Designing a minibinder against a Noviherbaspirillum DUF4936 protein

The target, a DUF4936 family protein from Noviherbaspirillum: MHTDLYIYYRVPVAHAAVLQVKVAEMQQSIAQEYGIVAKLKRRPEAKNDRHTWMEVYYDVPAGFDAIASNAALQTGVSVLIDGERHTEIFLDCSTCA

The starting minibinder, 63 residues long: MREEVEYFLENADTMSLEEAEEEAEKLLEEFRKNGADEDDDDDWFLIMRLIAFLDWLRRRRNQ

The site lies mostly on the target's strands, where Tyr6, Tyr8, Met54 and Phe90 offer aromatic and nonpolar surface among charged residues such as Asp4, Arg10 and Glu88. Target Arg43 sits in a loop. The binder meets the site mainly through helix 3, helped by helix 2 and the loop between them.

All structures and binding effects described here are computed, and none has been measured. Each step makes substitutions in the current lead, the best binder design so far.

1. What does Met48→His + Ile51→Gln do in helix 3? Met48 rests against target Tyr8, Arg43 and Thr52, and Ile51 against Arg43. The pair is predicted to weaken binding greatly and is dropped. The variant cannot be placed reliably on the target, so its contacts are unknown. Polar groups may be costly where nonpolar side chains covered the target.

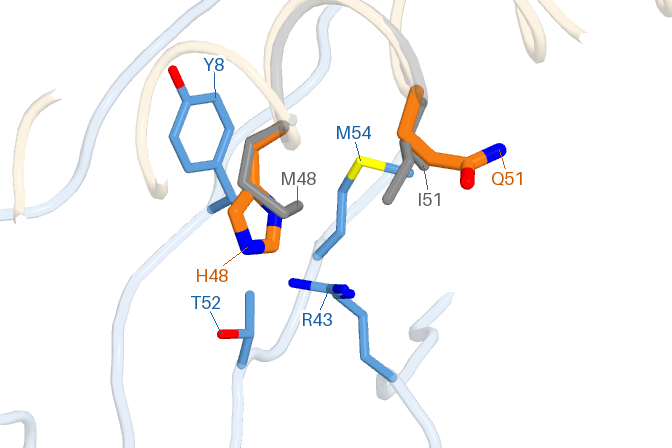
Met48→His + Ile51→Gln is overlaid on the earlier design's pose, with old side chains gray, new ones orange, and target Tyr8, Arg43, Thr52 and Met54 blue. Each close-up shows one of several predicted models, with close polar atoms joined by dashes; the text counts only contacts that most of the models share.

2. How does Asp55→Met + Trp56→Ile fare, further along helix 3? Asp55 hydrogen-bonds to target Tyr6 and Tyr58 and pairs with Lys41, while Trp56 touches target Asp4, Tyr6 and Phe90. The variant ranks lower. Met55 lies against target Tyr6, Lys41 and Met54 without the polar bonds. Ile56 loses the Asp4 contact and a backbone hydrogen bond with Tyr6, so a short, branched side chain may fit poorly here.

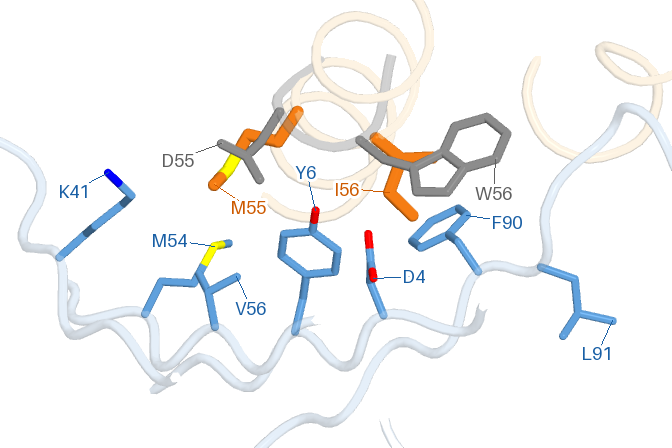
Asp55→Met + Trp56→Ile is shown with target Asp4, Tyr6, Lys41, Met54 and Phe90.

3. What follows from Arg32→Gln + Ala52→His? Arg32, in helix 2, pairs with target Glu45 but sits near the like-charged Arg43, and Ala52, in helix 3, touches target Tyr6. This is a far poorer predicted binder. Gln32 only grazes Arg43, while His52 meets target Tyr6, Tyr8, Met54 and Phe90 and hydrogen-bonds to Glu88. Despite the added contacts, the ring may crowd a spot where the helix needs to lie close.

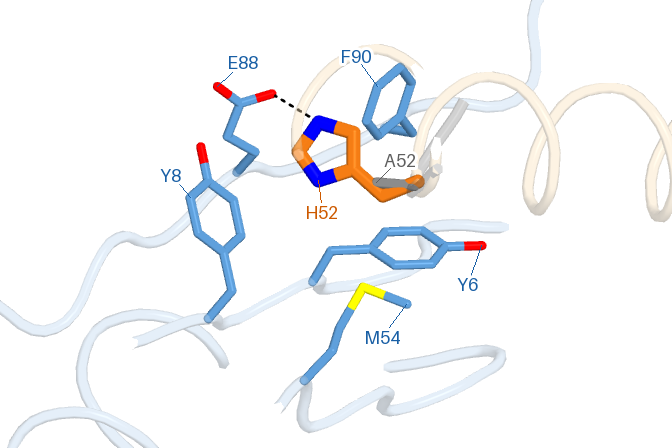
Ala52→His is shown among target Tyr6, Tyr8, Met54, Glu88 and Phe90.

4. What about Arg32→Glu + Phe45→Gln? Arg32 lies by target Arg43 and Glu45, and Phe45, in helix 3, leans on target Tyr8 and His86. The design ranks higher and becomes the current lead. Glu32 forms a salt bridge with Arg43, Gln45 keeps both partners, and binder Glu38 gains contact with target Lys47. Turning repulsion into attraction is a plausible reason, though neither substitution is tested alone.

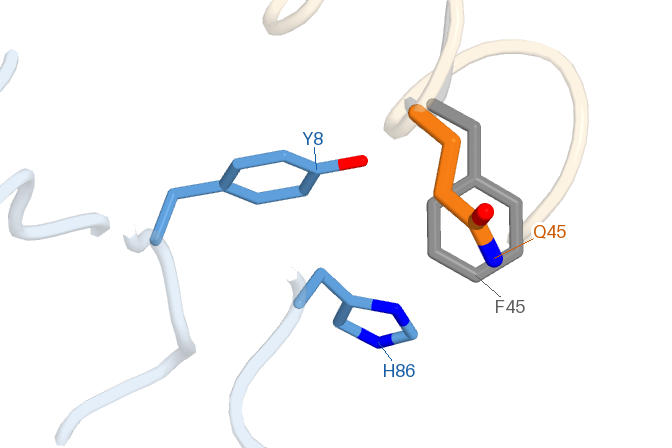
Phe45→Gln appears beside target Tyr8 and His86.

5. How does Trp44→Asp + Arg59→His compare? In helix 3, Trp44 spans target Tyr8, Tyr9, Arg10, Thr52 and His86, while Arg59 pairs with target Asp4 and Asp59 and touches Tyr58. The change is predicted to weaken binding. Asp44 has only a salt bridge to Arg10, His59 keeps only Tyr58, and binder Glu38 loses its bonds to target Arg10 and Arg43. Removing the broad tryptophan ring is probably the main cost.

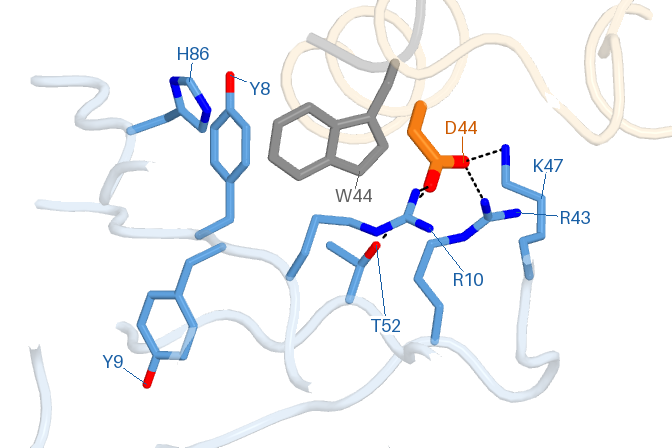
Trp44→Asp is drawn with target Tyr8, Tyr9, Arg10, Thr52 and His86.

6. What happens with Asp13→Asn + Met15→Phe + Asp55→Gly? Asp13 in helix 1 and Met15 in the next loop just brush target Cys96, whereas Asp55 bonds to target Tyr6, Tyr58 and Lys41. Predicted binding is about the same, and the current lead stays. Asn13 and Phe15 make no lasting contact, Gly55 hardly reaches Tyr6, and binder Arg59 gains packing against target Asp4. The bonds of Asp55 seem dispensable, perhaps because they only repay the cost of stripping water from its charge.

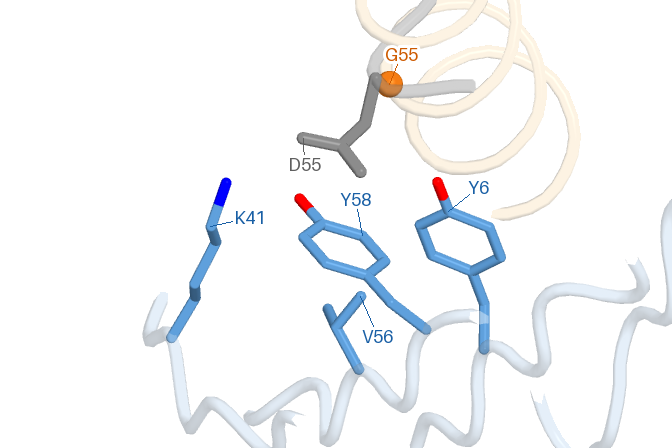
Asp55→Gly is shown with target Tyr6, Lys41, Val56 and Tyr58.

7. Where does Glu38→Trp + Asp55→Ile + Arg59→Val rank? Loop residue Glu38 has a backbone hydrogen bond with target Arg10, pairs with Arg43 and touches Lys47. Asp55 bonds to target Tyr6, Tyr58 and Lys41, and Arg59 to target Asp4 and Asp59. It ranks lower. Trp38 keeps the backbone bond, Ile55 touches Tyr6 and Lys41, and Val59 scarcely reaches Tyr58. All three positions lose their salt bridges, and step 6 suggests that 38 or 59 matters more than 55.

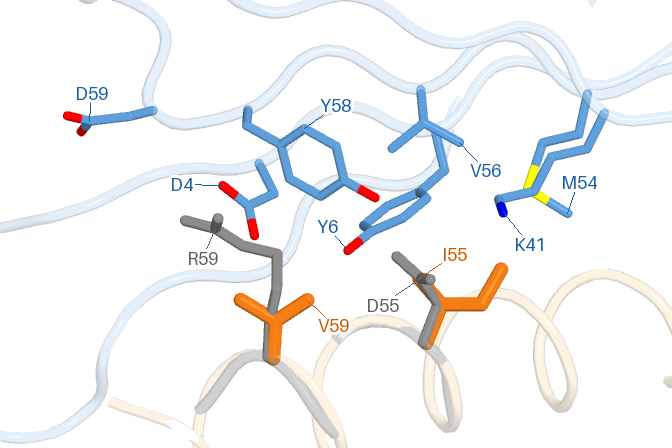
Asp55→Ile + Arg59→Val appears with target Asp4, Tyr6, Lys41, Tyr58 and Asp59.

8. What is the effect of Asp13→Ala + Glu32→Gln + Asp39→Leu? Asp13 grazes target Cys96, Glu32 pairs with target Arg43, and loop residue Asp39 hydrogen-bonds to target Asn48. The result is a poorer predicted binder. Ala13 still grazes Cys96, Leu39 makes a backbone hydrogen bond with target Lys47, and Gln32 only skims Arg43. Binder Glu38 also loses its hold on target Arg10, Arg43 and Lys47, suggesting that this basic patch favors acidic partners.

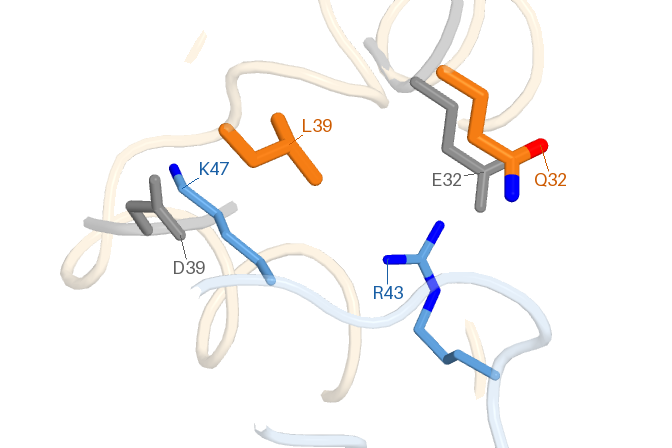
Glu32→Gln + Asp39→Leu is shown near target Arg43 and Lys47, with the old binder overlaid on the new pose.

9. What does Trp56→His + Arg59→Tyr bring? Trp56 lies against target Asp4, Tyr6 and Phe90, and Arg59 pairs with target Asp4 and Asp59 beside Tyr58. These substitutions are predicted to strengthen binding, and both are carried forward. His56 hydrogen-bonds to Asp4, keeps Tyr6 and Phe90, and reaches target Asp92, while Tyr59 rests on Tyr58. Binder Arg60 moves its salt bridging from Asp92 to Asp4 and Asp59. The gain may come from adding a hydrogen bond while those two acids keep a positive partner.

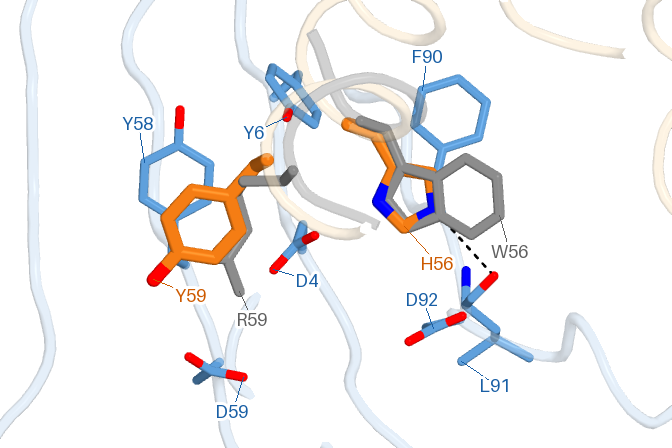
Trp56→His + Arg59→Tyr is drawn with target Asp4, Tyr6, Tyr58, Asp59, Phe90 and Asp92.

10. How does Thr14→Lys + Arg49→Lys fare? Thr14 in helix 1 has no lasting target contact, and Arg49 in helix 3 forms a salt bridge with target Glu88. The variant ranks about level and is not kept. Lys14 finds no steady partner and Lys49 preserves the bridge, so either positive side chain seems to serve at 49.

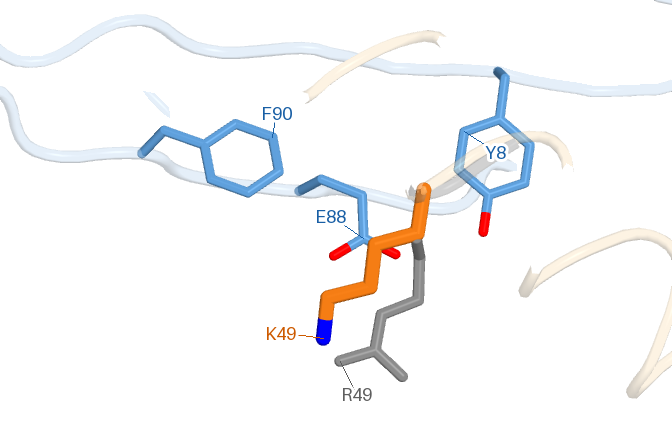
Arg49→Lys appears beside target Tyr8, Glu88 and Phe90.

11. What comes of Asp41→Glu + Ile47→Leu + Arg49→Lys, all in helix 3? Asp41 pairs with target Arg10, Ile47 brushes target Arg43, and Arg49 pairs with target Glu88. This better predicted binder becomes the current lead. Glu41 and Leu47 keep the old contacts, while Lys49 lies against Glu88 and target Phe90 without the bridge. Binder Gln45 gains a backbone hydrogen bond with target Tyr8, and binder Ala52 reaches target Met54. The helix may sit more snugly, and step 10 suggests that Lys49 alone is not responsible.

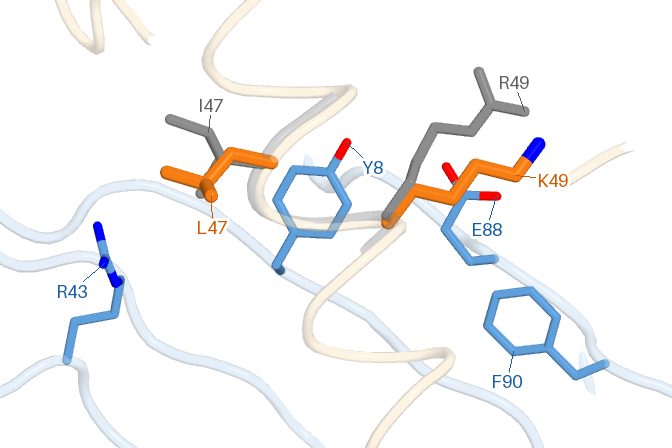
Ile47→Leu + Arg49→Lys is shown with target Tyr8, Arg43, Glu88 and Phe90.

12. What about Glu41→Asp + Ile51→Thr + Phe53→Leu? These helix 3 residues meet target Arg10, Arg43 and Phe90, respectively. The design ranks lower. Asp41 and Leu53 keep their partners, but Thr51 hardly reaches Arg43. Binder Gln45 and Tyr59 lose hydrogen bonds to target Tyr8 and Asp59, and binder Lys49 leaves Phe90. Together, the smaller side chains may loosen the fit along the helix.

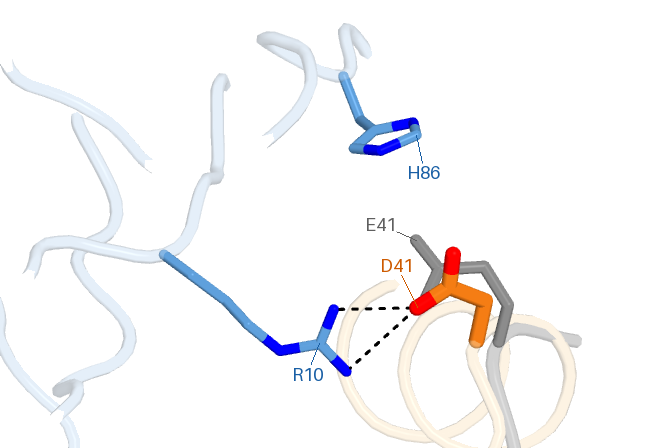
Glu41→Asp is drawn beside target Arg10 and His86.

13. How does Glu32→Asp + Lys49→Gln + Ala52→Lys compare? Glu32 pairs with target Arg43, Lys49 touches target Glu88 and Phe90, and Ala52 sits against target Tyr6, Met54 and Phe90. A large weakening of binding is predicted. Asp32 keeps its bridge, and both Gln49 and Lys52 bond to Glu88, but binder Gln45 loses target Tyr8 and His86. As in step 3, a larger residue at 52 may disturb how the helix sits.

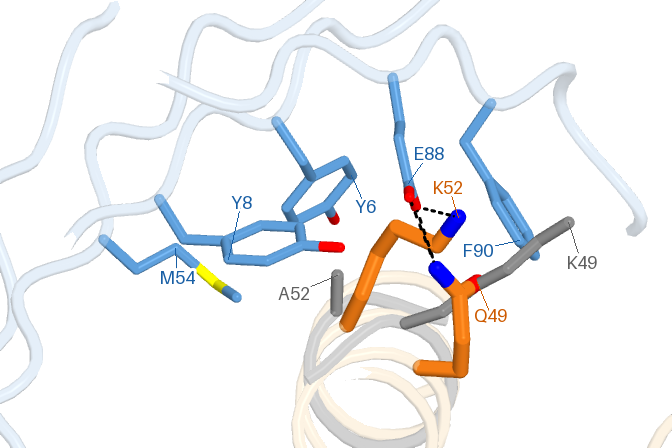
Lys49→Gln + Ala52→Lys appears among target Tyr6, Tyr8, Met54, Glu88 and Phe90.

14. What does Asp13→Pro + Ala24→Thr do? In the current lead, neither Asp13 in helix 1 nor Ala24 in helix 2 holds a contact with the target. The variant is a poorer predicted binder. The new residues make no steady contact either, so the interface does not explain the result. An effect on the binder's own fold is possible.

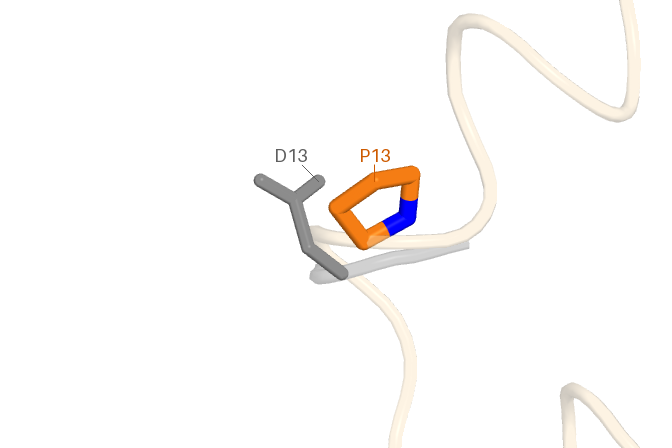
Asp13→Pro is shown with no target residue near enough to draw.

15. Where does Glu38→Met + Lys49→Arg + Tyr59→Arg rank? Glu38 engages target Arg10, Arg43 and Lys47, Lys49 touches target Glu88 and Phe90, and Tyr59 meets target Tyr58 and Asp59. It ranks far lower. Arg49 and Arg59 form salt bridges with Glu88 and Asp59, respectively, but Met38 merely brushes Arg10. Losing the loop's anchor is a likely cost, though giving up Tyr59 may contribute.

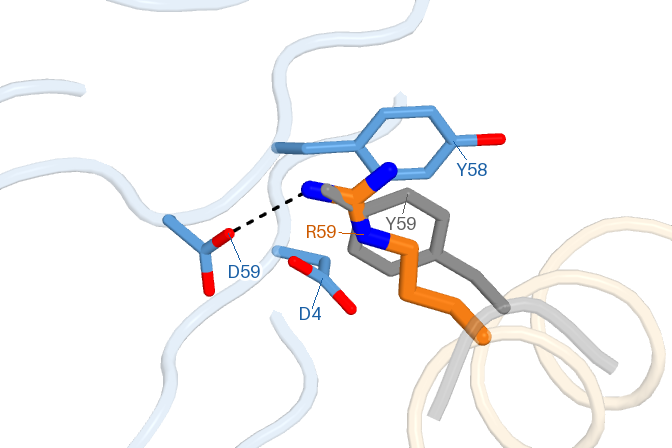
Tyr59→Arg is drawn with target Asp4, Tyr58 and Asp59.

16. What follows from Asp39→Asn + Lys49→Arg + Arg60→His? Asp39 bonds to target Asn48, and Lys49 touches target Glu88 and Phe90. Arg60, late in helix 3, pairs with target Asp4 and Asp59 and touches His2 and Asp92. The combination is predicted to weaken binding sharply. Asn39 keeps its bond and Arg49 pairs with Glu88. His60 hydrogen-bonds to Asp4 but makes neither salt bridge, and binder Gln45 and Tyr59 lose their hydrogen bonds. A shorter, mostly neutral histidine probably suits this acidic patch less well.

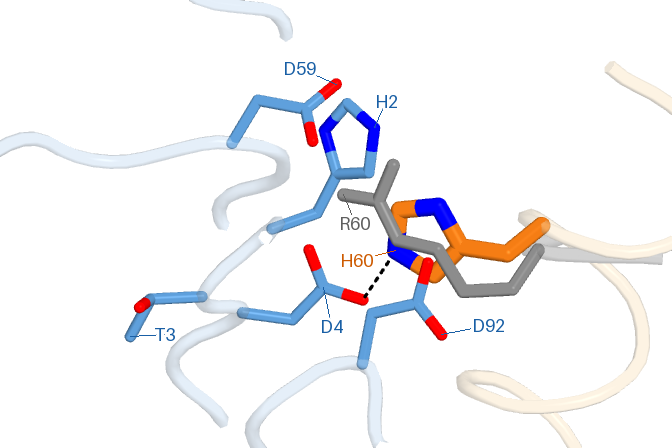
Arg60→His appears with target His2, Asp4, Asp59 and Asp92.

17. How does Leu28→Ile + Phe53→Leu fare? Leu28 in helix 2 has no steady target partner, and Phe53 rests on target Phe90. The design ranks lower. Ile28 has no partner either and Leu53 still touches Phe90, but binder Lys49 leaves that ring and binder Gln45 loses its bond with target Tyr8. The same losses accompany Leu53 in step 12, hinting that an aromatic ring helps seat the helix, although Ile28 could also matter.

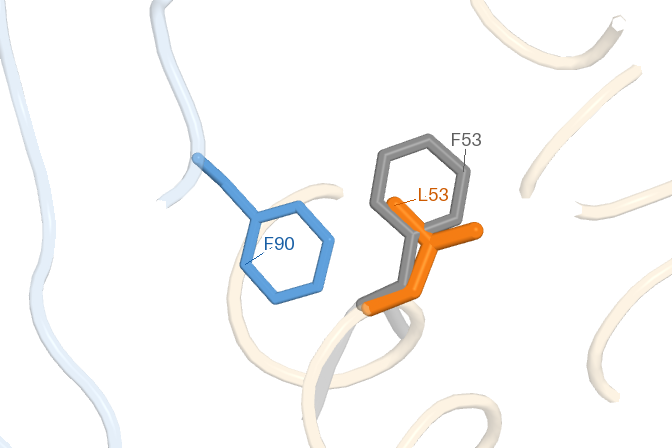
Phe53→Leu is shown beside target Phe90.

18. What is the effect of Asp13→Pro + Leu57→Thr? Neither Asp13 in helix 1 nor Leu57 in helix 3 keeps a target contact. Predicted binding is essentially unchanged, and the current lead stays. Pro13 grazes target Cys93, Thr57 makes no lasting contact, and binder Lys49 leaves target Phe90 at no apparent cost. Since Pro13 is tolerated here, Ala24→Thr is the likelier cause of the drop in step 14.

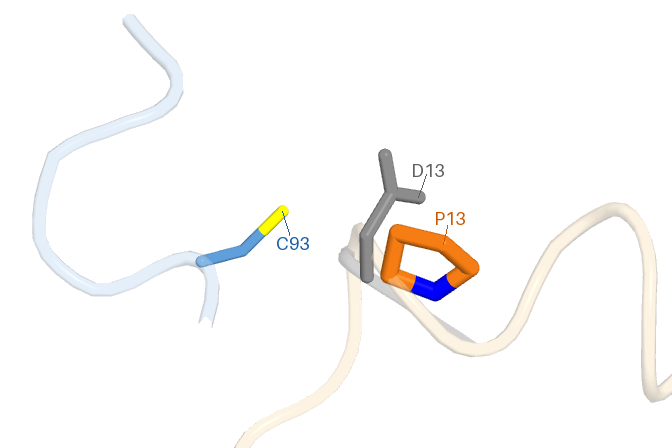
Asp13→Pro is drawn near target Cys93.

The best design overall comes from step 11 and carries Arg32→Glu + Asp41→Glu + Phe45→Gln + Ile47→Leu + Arg49→Lys + Trp56→His + Arg59→Tyr. It ranks far higher than the start, and its interface is predicted with confidence.

Its sequence: MREEVEYFLENADTMSLEEAEEEAEKLLEEFEKNGADEDDEDDWQLLMKLIAFLDHLRYRRNQ

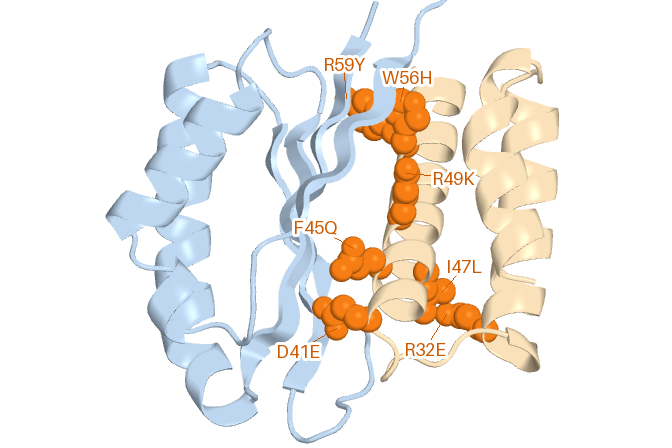
The whole final complex is shown with the target pale blue, the binder pale orange, and side chains that differ from the start as orange spheres.

Against this target, the predictions favor a helix lying close along the strands. On the binder, that means a broad ring at Trp44, nonpolar side chains at Met48 and Ile51, a small one at Ala52 and probably an aromatic one at Phe53. Glutamine suits position 45, lysine or arginine can serve at 49, and Asp55 appears less important than its bonds suggest.

Around this core, the predictions favor complementary charges. Binder Glu32, Glu38 and Glu41 face the basic patch of target Arg10 and Arg43. At the other end, binder His56, Tyr59 and Arg60 supply hydrogen bonds and positive charge to target Asp4 and Asp59.

Because every step combines substitutions, these preferences are inferences. The predictions argue against bulky residues at binder position 52, polar replacements at 48 and 51, removing the ring at 44 or 53, and losing the charge at 32, 38 or 60, even when the variant picks up new contacts.